# A nanobody against a protein adenylyltransferase

Let's begin with a phenylalanine. It sits on a helix of our target, a protein adenylyltransferase, and side chains from the nanobody's CDR1, CDR2 and framework gather around it. Nearby lie a hydrophobic patch, a cluster of aspartates and several arginines.

Here is the target: MITLQEIINTIRKLKDEIKKKYKVTSIGVFGSYIRAEQKEDSDIDILVDFADGADLIDLIELENFLIERLNFKVDVVPKRALREEFKDAILREVAYI

And here is the starting nanobody: QVQLQESGGGLVQPGGSLRLSCAASGYGVYVFATNWVRQAPGEGREWVSGIFYGSGNKYYADSVKGRFTIARDNVKNTLYLLMDSLKSDDTAVYYCARNAWDYDTGEPVEYWGQGTQVTVSS

Every structure and every effect on binding is a computer prediction, with nothing measured. Residues are numbered sequentially along each chain, without an antibody scheme. Each trial changes the binder and is ranked against the best design so far, which we call the reference.

## CDR2 and a CDR3 salt bridge

Trial 1 is F52R/S55D, in CDR2. The binder's Phe52 rests against our phenylalanine, target Phe86, along with target Phe30, Val77, Leu82 and Ile90. Its Ser55 meets the target's Asp43, Asp45 and Asp75. Computed binding goes down sharply, and the variant cannot be placed reliably. A charge in a hydrophobic patch and an acid among acids are both plausible causes.

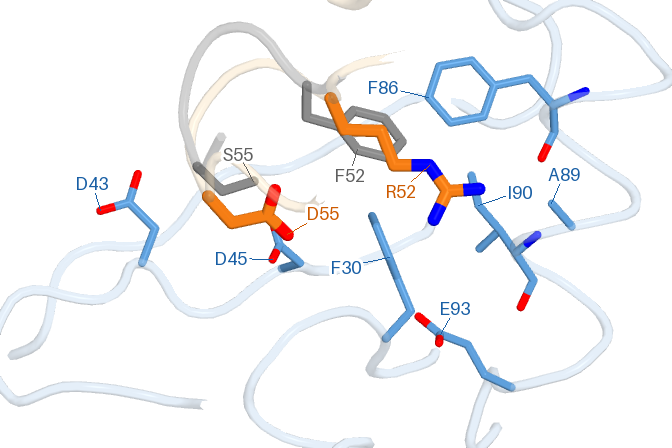
F52R/S55D laid onto the reference pose near target Phe30, Asp45 and Phe86, with old side chains gray, new ones orange and target residues blue. Throughout, dashed lines are the polar contacts of just the one model drawn; only those that persist from model to model count as bonds in the text.

Trial 2, E110K, takes us to CDR3, where Glu110 forms a salt bridge with target Arg83. Computed binding goes down. There is no dependable structure, but the change presumably turns attraction into repulsion.

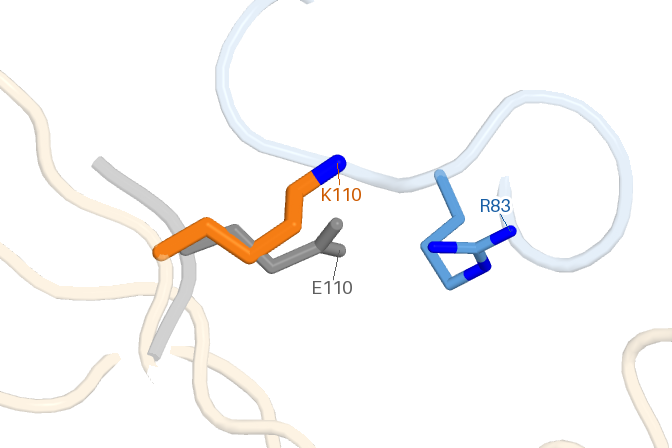
E110K laid onto the reference pose beside target Arg83.

In trial 3, S55R replaces the serine that hydrogen-bonds to target Asp45. Computed binding falls a long way, again with an uncertain pose. Arginine complements the aspartates in charge, so its size is the likelier problem.

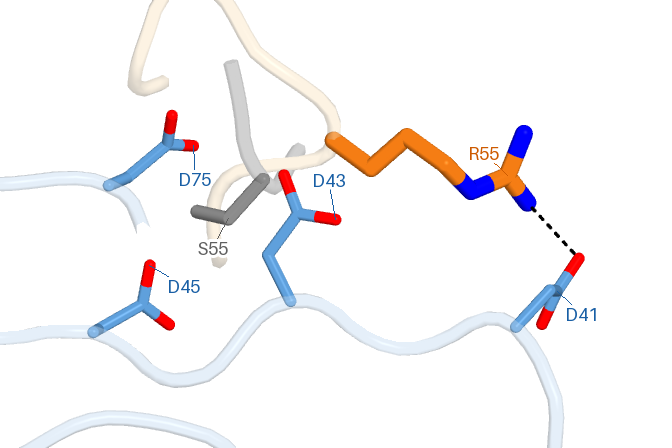
S55R with target Asp41, Asp43, Asp45 and Asp75.

Trial 4 is F52L/N57T, changing the ring in the hydrophobic patch and an asparagine that hydrogen-bonds to target Asp45. Computed binding goes up greatly, and this becomes the reference. Leu52 still touches target Phe30, Val77 and Phe86, and Thr57 keeps the hydrogen bond. The binder's Lys58 and Tyr59 gain contacts with target Arg35. Perhaps CDR2 settles more closely, though we cannot credit either change alone.

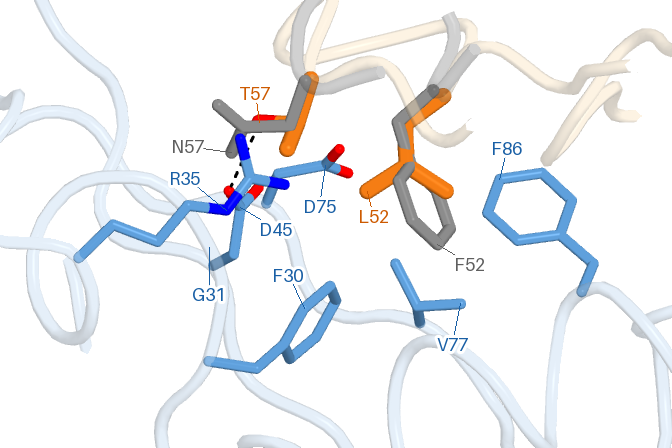
F52L/N57T with target Phe30, Arg35, Asp45, Val77 and Phe86.

## CDR1 and the hydrophobic patch

Trial 5, A33I, enlarges a CDR1 alanine that lies against target Phe86. Computed binding drops. Ile33 reaches target Leu82 as well, but the binder's Asn35 leaves target Arg83, and its Tyr59 loses a hydrogen bond to target Arg35. The extra bulk may nudge the surrounding interface out of place.

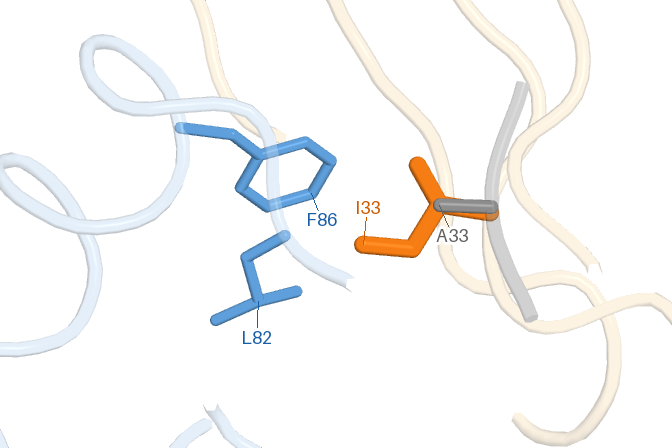
A33I with target Leu82 and Phe86.

Trial 6 is Y30L/L52Q. Tyr30, in CDR1, touches Leu56 and Ile60 on a target helix, while Leu52 occupies the hydrophobic patch. Computed binding goes down steeply, and no trustworthy pose emerges. Burying a polar amide is probably costly, and losing the tyrosine ring could add to that.

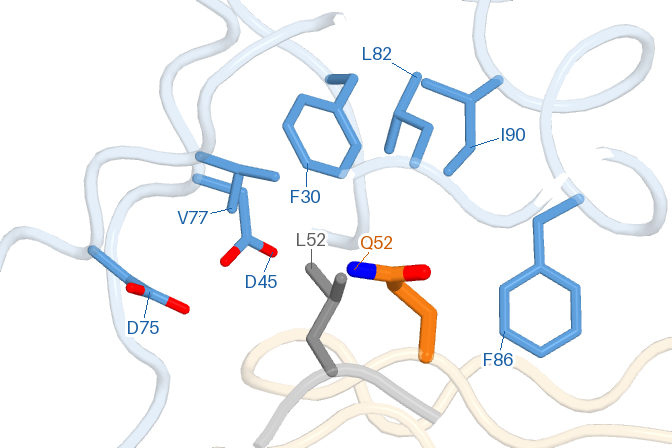
L52Q with target Phe30, Val77, Leu82, Phe86 and Ile90.

## The aspartate cluster and the helix around target Phe86

Trial 7 brings S55N/N99T. Ser55 now hydrogen-bonds to target Asp45 and Asp75, and Asn99 in CDR3 touches target Ala81. We see a large fall in computed binding. Thr99 keeps its contact, while Asn55 bonds to target Asp45 and the Asp43 backbone but loses Asp75. The binder's Trp101 also leaves target Pro78. Asparagine may be too long here, although the pair leaves the cause open.

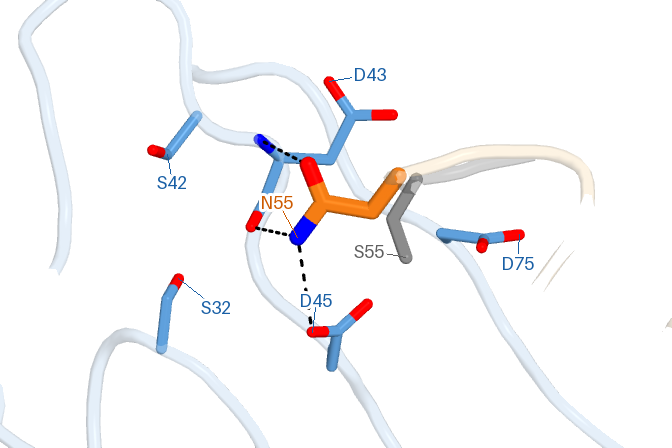
S55N with target Asp43, Asp45 and Asp75.

Trial 8, F32S/Y59R, changes two aromatics. Phe32 in CDR1 meets target Leu59, Pro78 and Ala81. Tyr59 in CDR2 lies across target Phe30, Phe86, Ala89 and Ile90, and hydrogen-bonds to target Arg35 and Glu93. Computed binding goes far down. Ser32 only grazes target Ala81, and Arg59 forms a salt bridge with target Glu93 but approaches the positive Arg35. Lost packing and repulsion probably outweigh the new bridge.

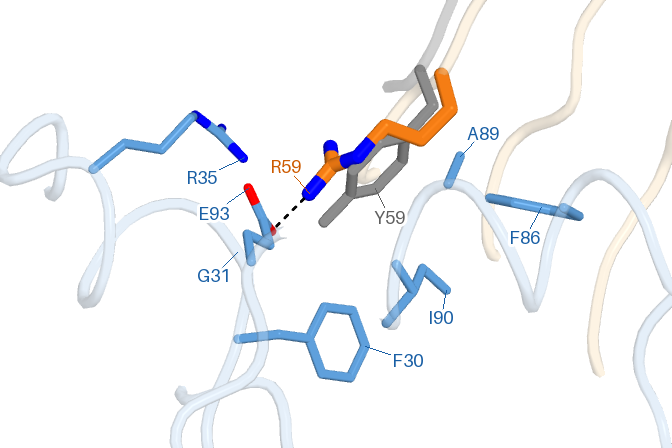
Y59R with target Arg35, Phe86, Ala89 and Glu93.

For trial 9, S55Y puts a ring in place of the serine among the target's aspartates. Computed binding drops sharply. Tyr55 touches target Asp41 and keeps none of the serine's contacts, which suggests that it cannot fit the same space.

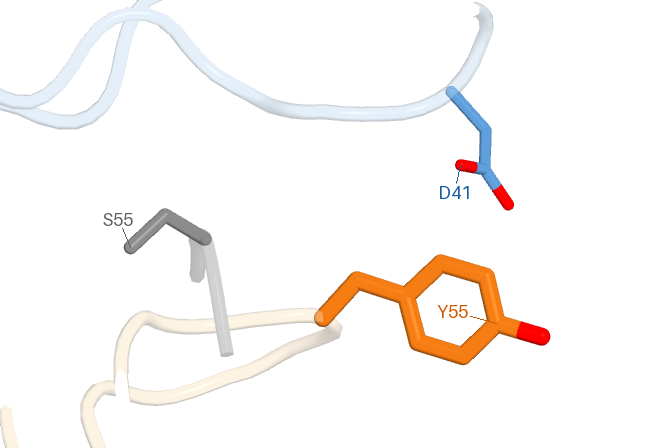
S55Y near target Asp41, with the old binder laid onto the new pose.

Trial 10 is G50I/K58Q, both in CDR2. Gly50 just brushes target Phe86, and Lys58 makes a backbone hydrogen bond to target Arg35. The result is much lower computed binding. Ile50 presses against Phe86 and Gln58 loses the bond. The binder's Ala33 comes off Phe86, and its Asn35 and Val37 come off target Arg83. A side chain at position 50 may act as a wedge.

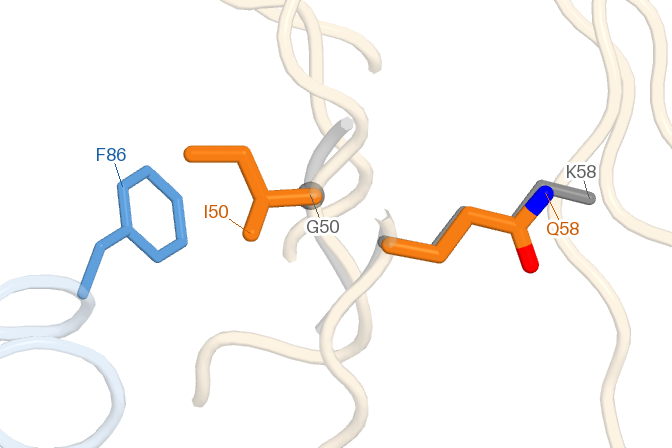
G50I/K58Q with target Phe86.

Trial 11, S55M/P108D, changes the serine in the aspartate cluster and a CDR3 proline touching target Arg80 and Ala81. Computed binding goes down heavily. Asp108 gains a salt bridge to Arg80, but Met55 merely rests on target Asp43. The serine's missing hydrogen bonds may explain the fall, and Asp108 cannot be judged separately.

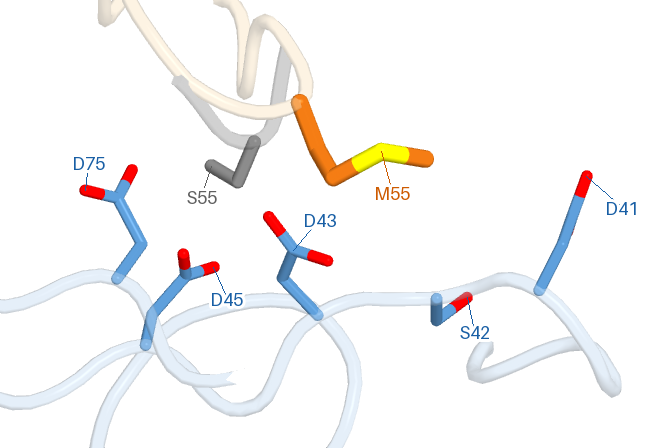
S55M with target Asp41, Asp43, Asp45 and Asp75.

Trial 12 repeats S55R on the current reference, where the serine bonds to target Asp45 and Asp75. Computed binding again falls steeply. This time we have a pose: Arg55 contacts only target Asp43, with a backbone hydrogen bond. Opposite charge apparently cannot make up for a poor fit.

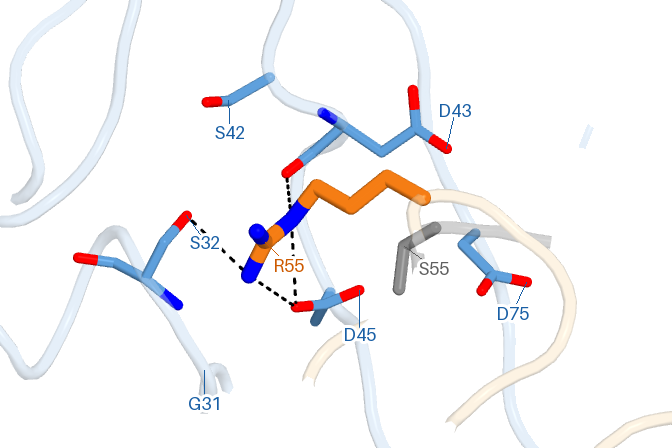
S55R with target Ser42, Asp43, Asp45 and Asp75.

Trial 13 is F32I/A33W, in CDR1. Phe32 touches target Leu59, Pro78 and Ala81, and Ala33 touches target Phe86. Computed binding goes down by a wide margin. Ile32 no longer reaches Leu59, Trp33 meets target Ile90 instead of Phe86, and the binder sheds contacts with target Arg83 and Glu85. As with A33I, bulk at position 33 may shift the interface.

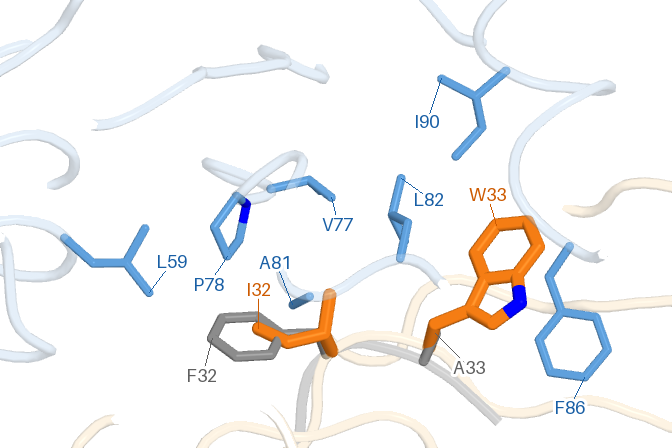
F32I/A33W with target Leu59, Pro78, Ala81, Phe86 and Ile90.

## Along CDR2

Trial 14 combines G54K/K58A. Gly54 skims target Asp43 and Asp75, and Lys58 has its backbone bond to target Arg35. Computed binding goes up, and we carry both changes forward. Lys54 forms a salt bridge with target Glu63 and lies along target Asp75. Ala58 keeps the backbone bond, and the binder's Tyr59 gains a hydrogen bond to the backbone of target Gly31. The salt bridge is a plausible reason, though it is not isolated here.

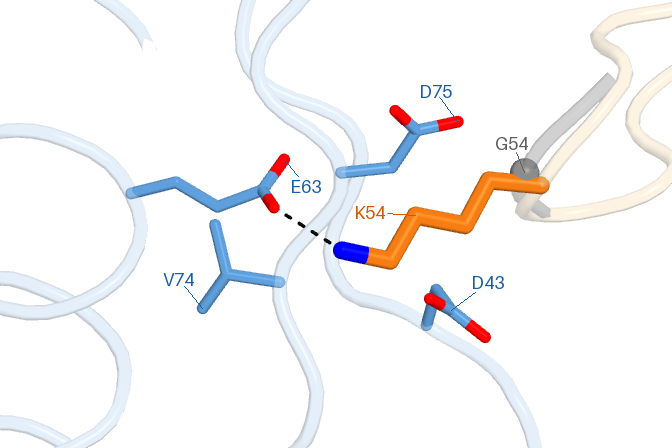
G54K with target Asp43, Glu63, Val74 and Asp75.

Trial 15, L52I, swaps the leucine against target Phe30, Val77 and Phe86 for its isomer. Computed binding holds about level, so the reference keeps leucine. Ile52 touches the same residues, suggesting that the patch accepts either shape.

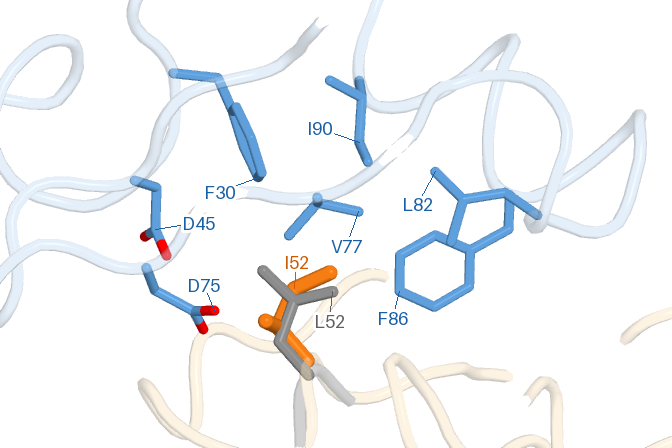
L52I with target Phe30, Val77 and Phe86.

Trial 16 is I51T/Y59H. Ile51 hardly reaches target Phe86, whereas Tyr59 stretches from that helix to target Phe30, Gly31 and Arg35. Computed binding goes down. Thr51 stays marginal. His59 retains target Phe86, Ala89 and the hydrogen bond to Glu93, but loses the rest. Its ring seems too small to span the site.

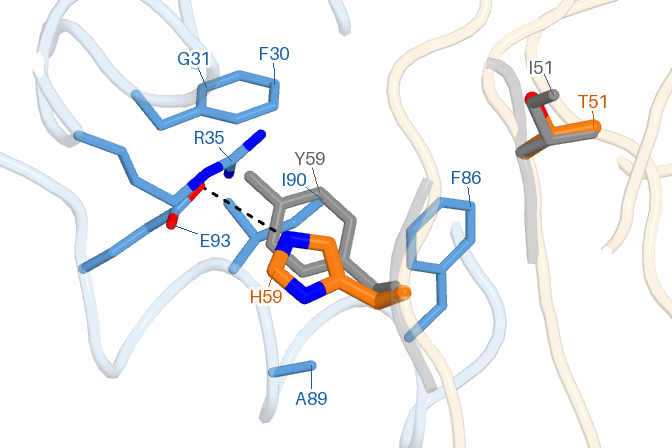
I51T/Y59H with target Phe30, Arg35, Phe86 and Glu93.

Trial 17 changes that same spanning tyrosine alone, with Y59I. Down goes computed binding. Ile59 touches target Phe86, Ala89 and Ile90 but makes no hydrogen bonds, and the binder's Ala58 loses its bond to target Arg35. Hydrophobic contact appears to do only part of the tyrosine's job.

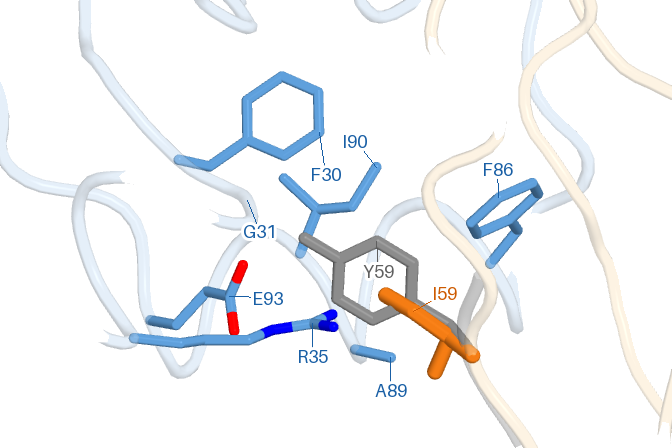
Y59I with target Arg35, Phe86, Ala89, Ile90 and Glu93.

## The CDR3 edge and the CDR2 contacts

Trial 18 is P108Y. In this reference, the CDR3 proline makes only glancing contact with target Arg80. Computed binding rises, and the change joins the reference. Tyr108 lies against target Pro78, Arg80 and Ala81, so the gain probably comes from a broad ring covering more surface.

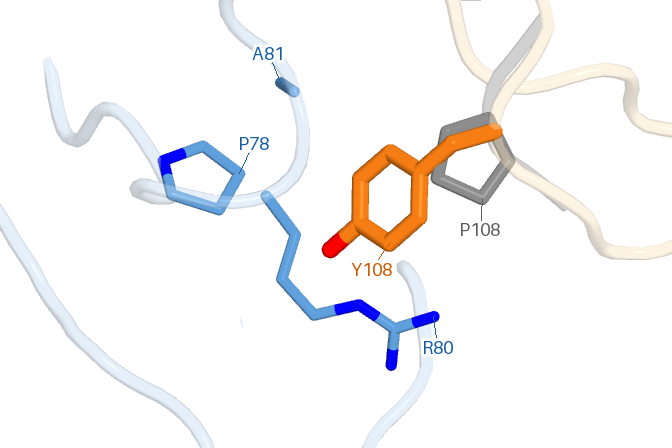
P108Y with target Pro78, Arg80 and Ala81.

Trial 19, G50T/K54N, changes the glycine beside target Phe86 and the lysine paired with target Glu63. Computed binding goes down sharply. Thr50 meets Phe86 while the binder's Ala33 loses it, as happened with Ile50. Asn54 forms no salt bridge, and the binder's Ser55 loses its hydrogen bonds to target Asp75. Crowding and lost polar contacts may both contribute.

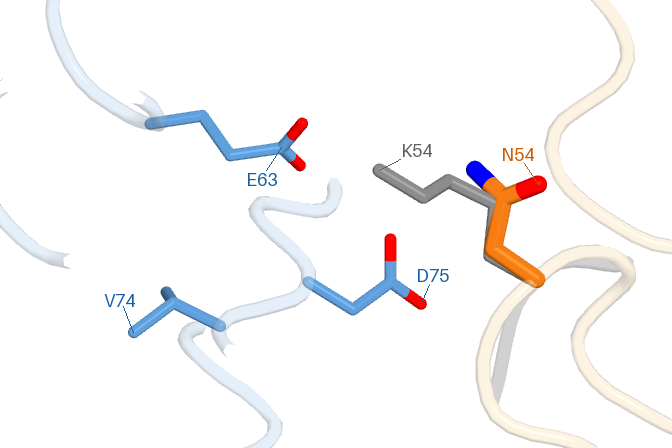
K54N with target Glu63, Val74 and Asp75.

## The whole interface

The best design comes from trial 18 and carries F52L/G54K/N57T/K58A/P108Y. Its computed binding is far above that of the start, and its interface is predicted with confidence.

Here is its sequence: QVQLQESGGGLVQPGGSLRLSCAASGYGVYVFATNWVRQAPGEGREWVSGILYKSGTAYYADSVKGRFTIARDNVKNTLYLLMDSLKSDDTAVYYCARNAWDYDTGEYVEYWGQGTQVTVSS

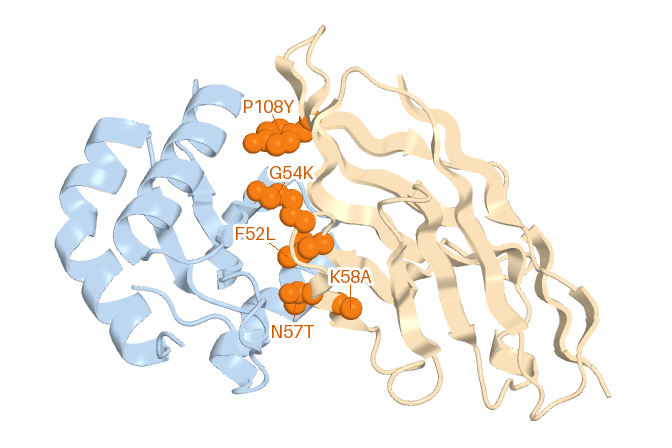
The final complex, with the target pale blue, the binder pale orange and side chains that differ from the start as orange spheres.

So what does this target want? Around its Phe86, the predictions favor leucine or isoleucine at binder position 52, and at 59 a tyrosine, which offers both broad packing and hydrogen bonds. They favor keeping the binder's Ala33 and Gly50 small, although Gly50 is only ever changed alongside another residue.

At the target's aspartates, they favor serine at binder position 55 over every replacement tried, with Thr57 bonding nearby. Around the edges, they favor the binder's Lys54 opposite target Glu63, its Glu110 opposite target Arg83, and its Tyr108 over target Pro78, Arg80 and Ala81. The binder's Tyr30 and Phe32 also look worth keeping, though the evidence for them, as for positions 54 and 57, comes from paired changes.

The predictions steer us away from polar or charged side chains at binder position 52, anything larger than serine at 55, bulk at 33 or 50, and a positive charge at 110. Above all, they favor new contacts that leave the existing packing and hydrogen bonds in place.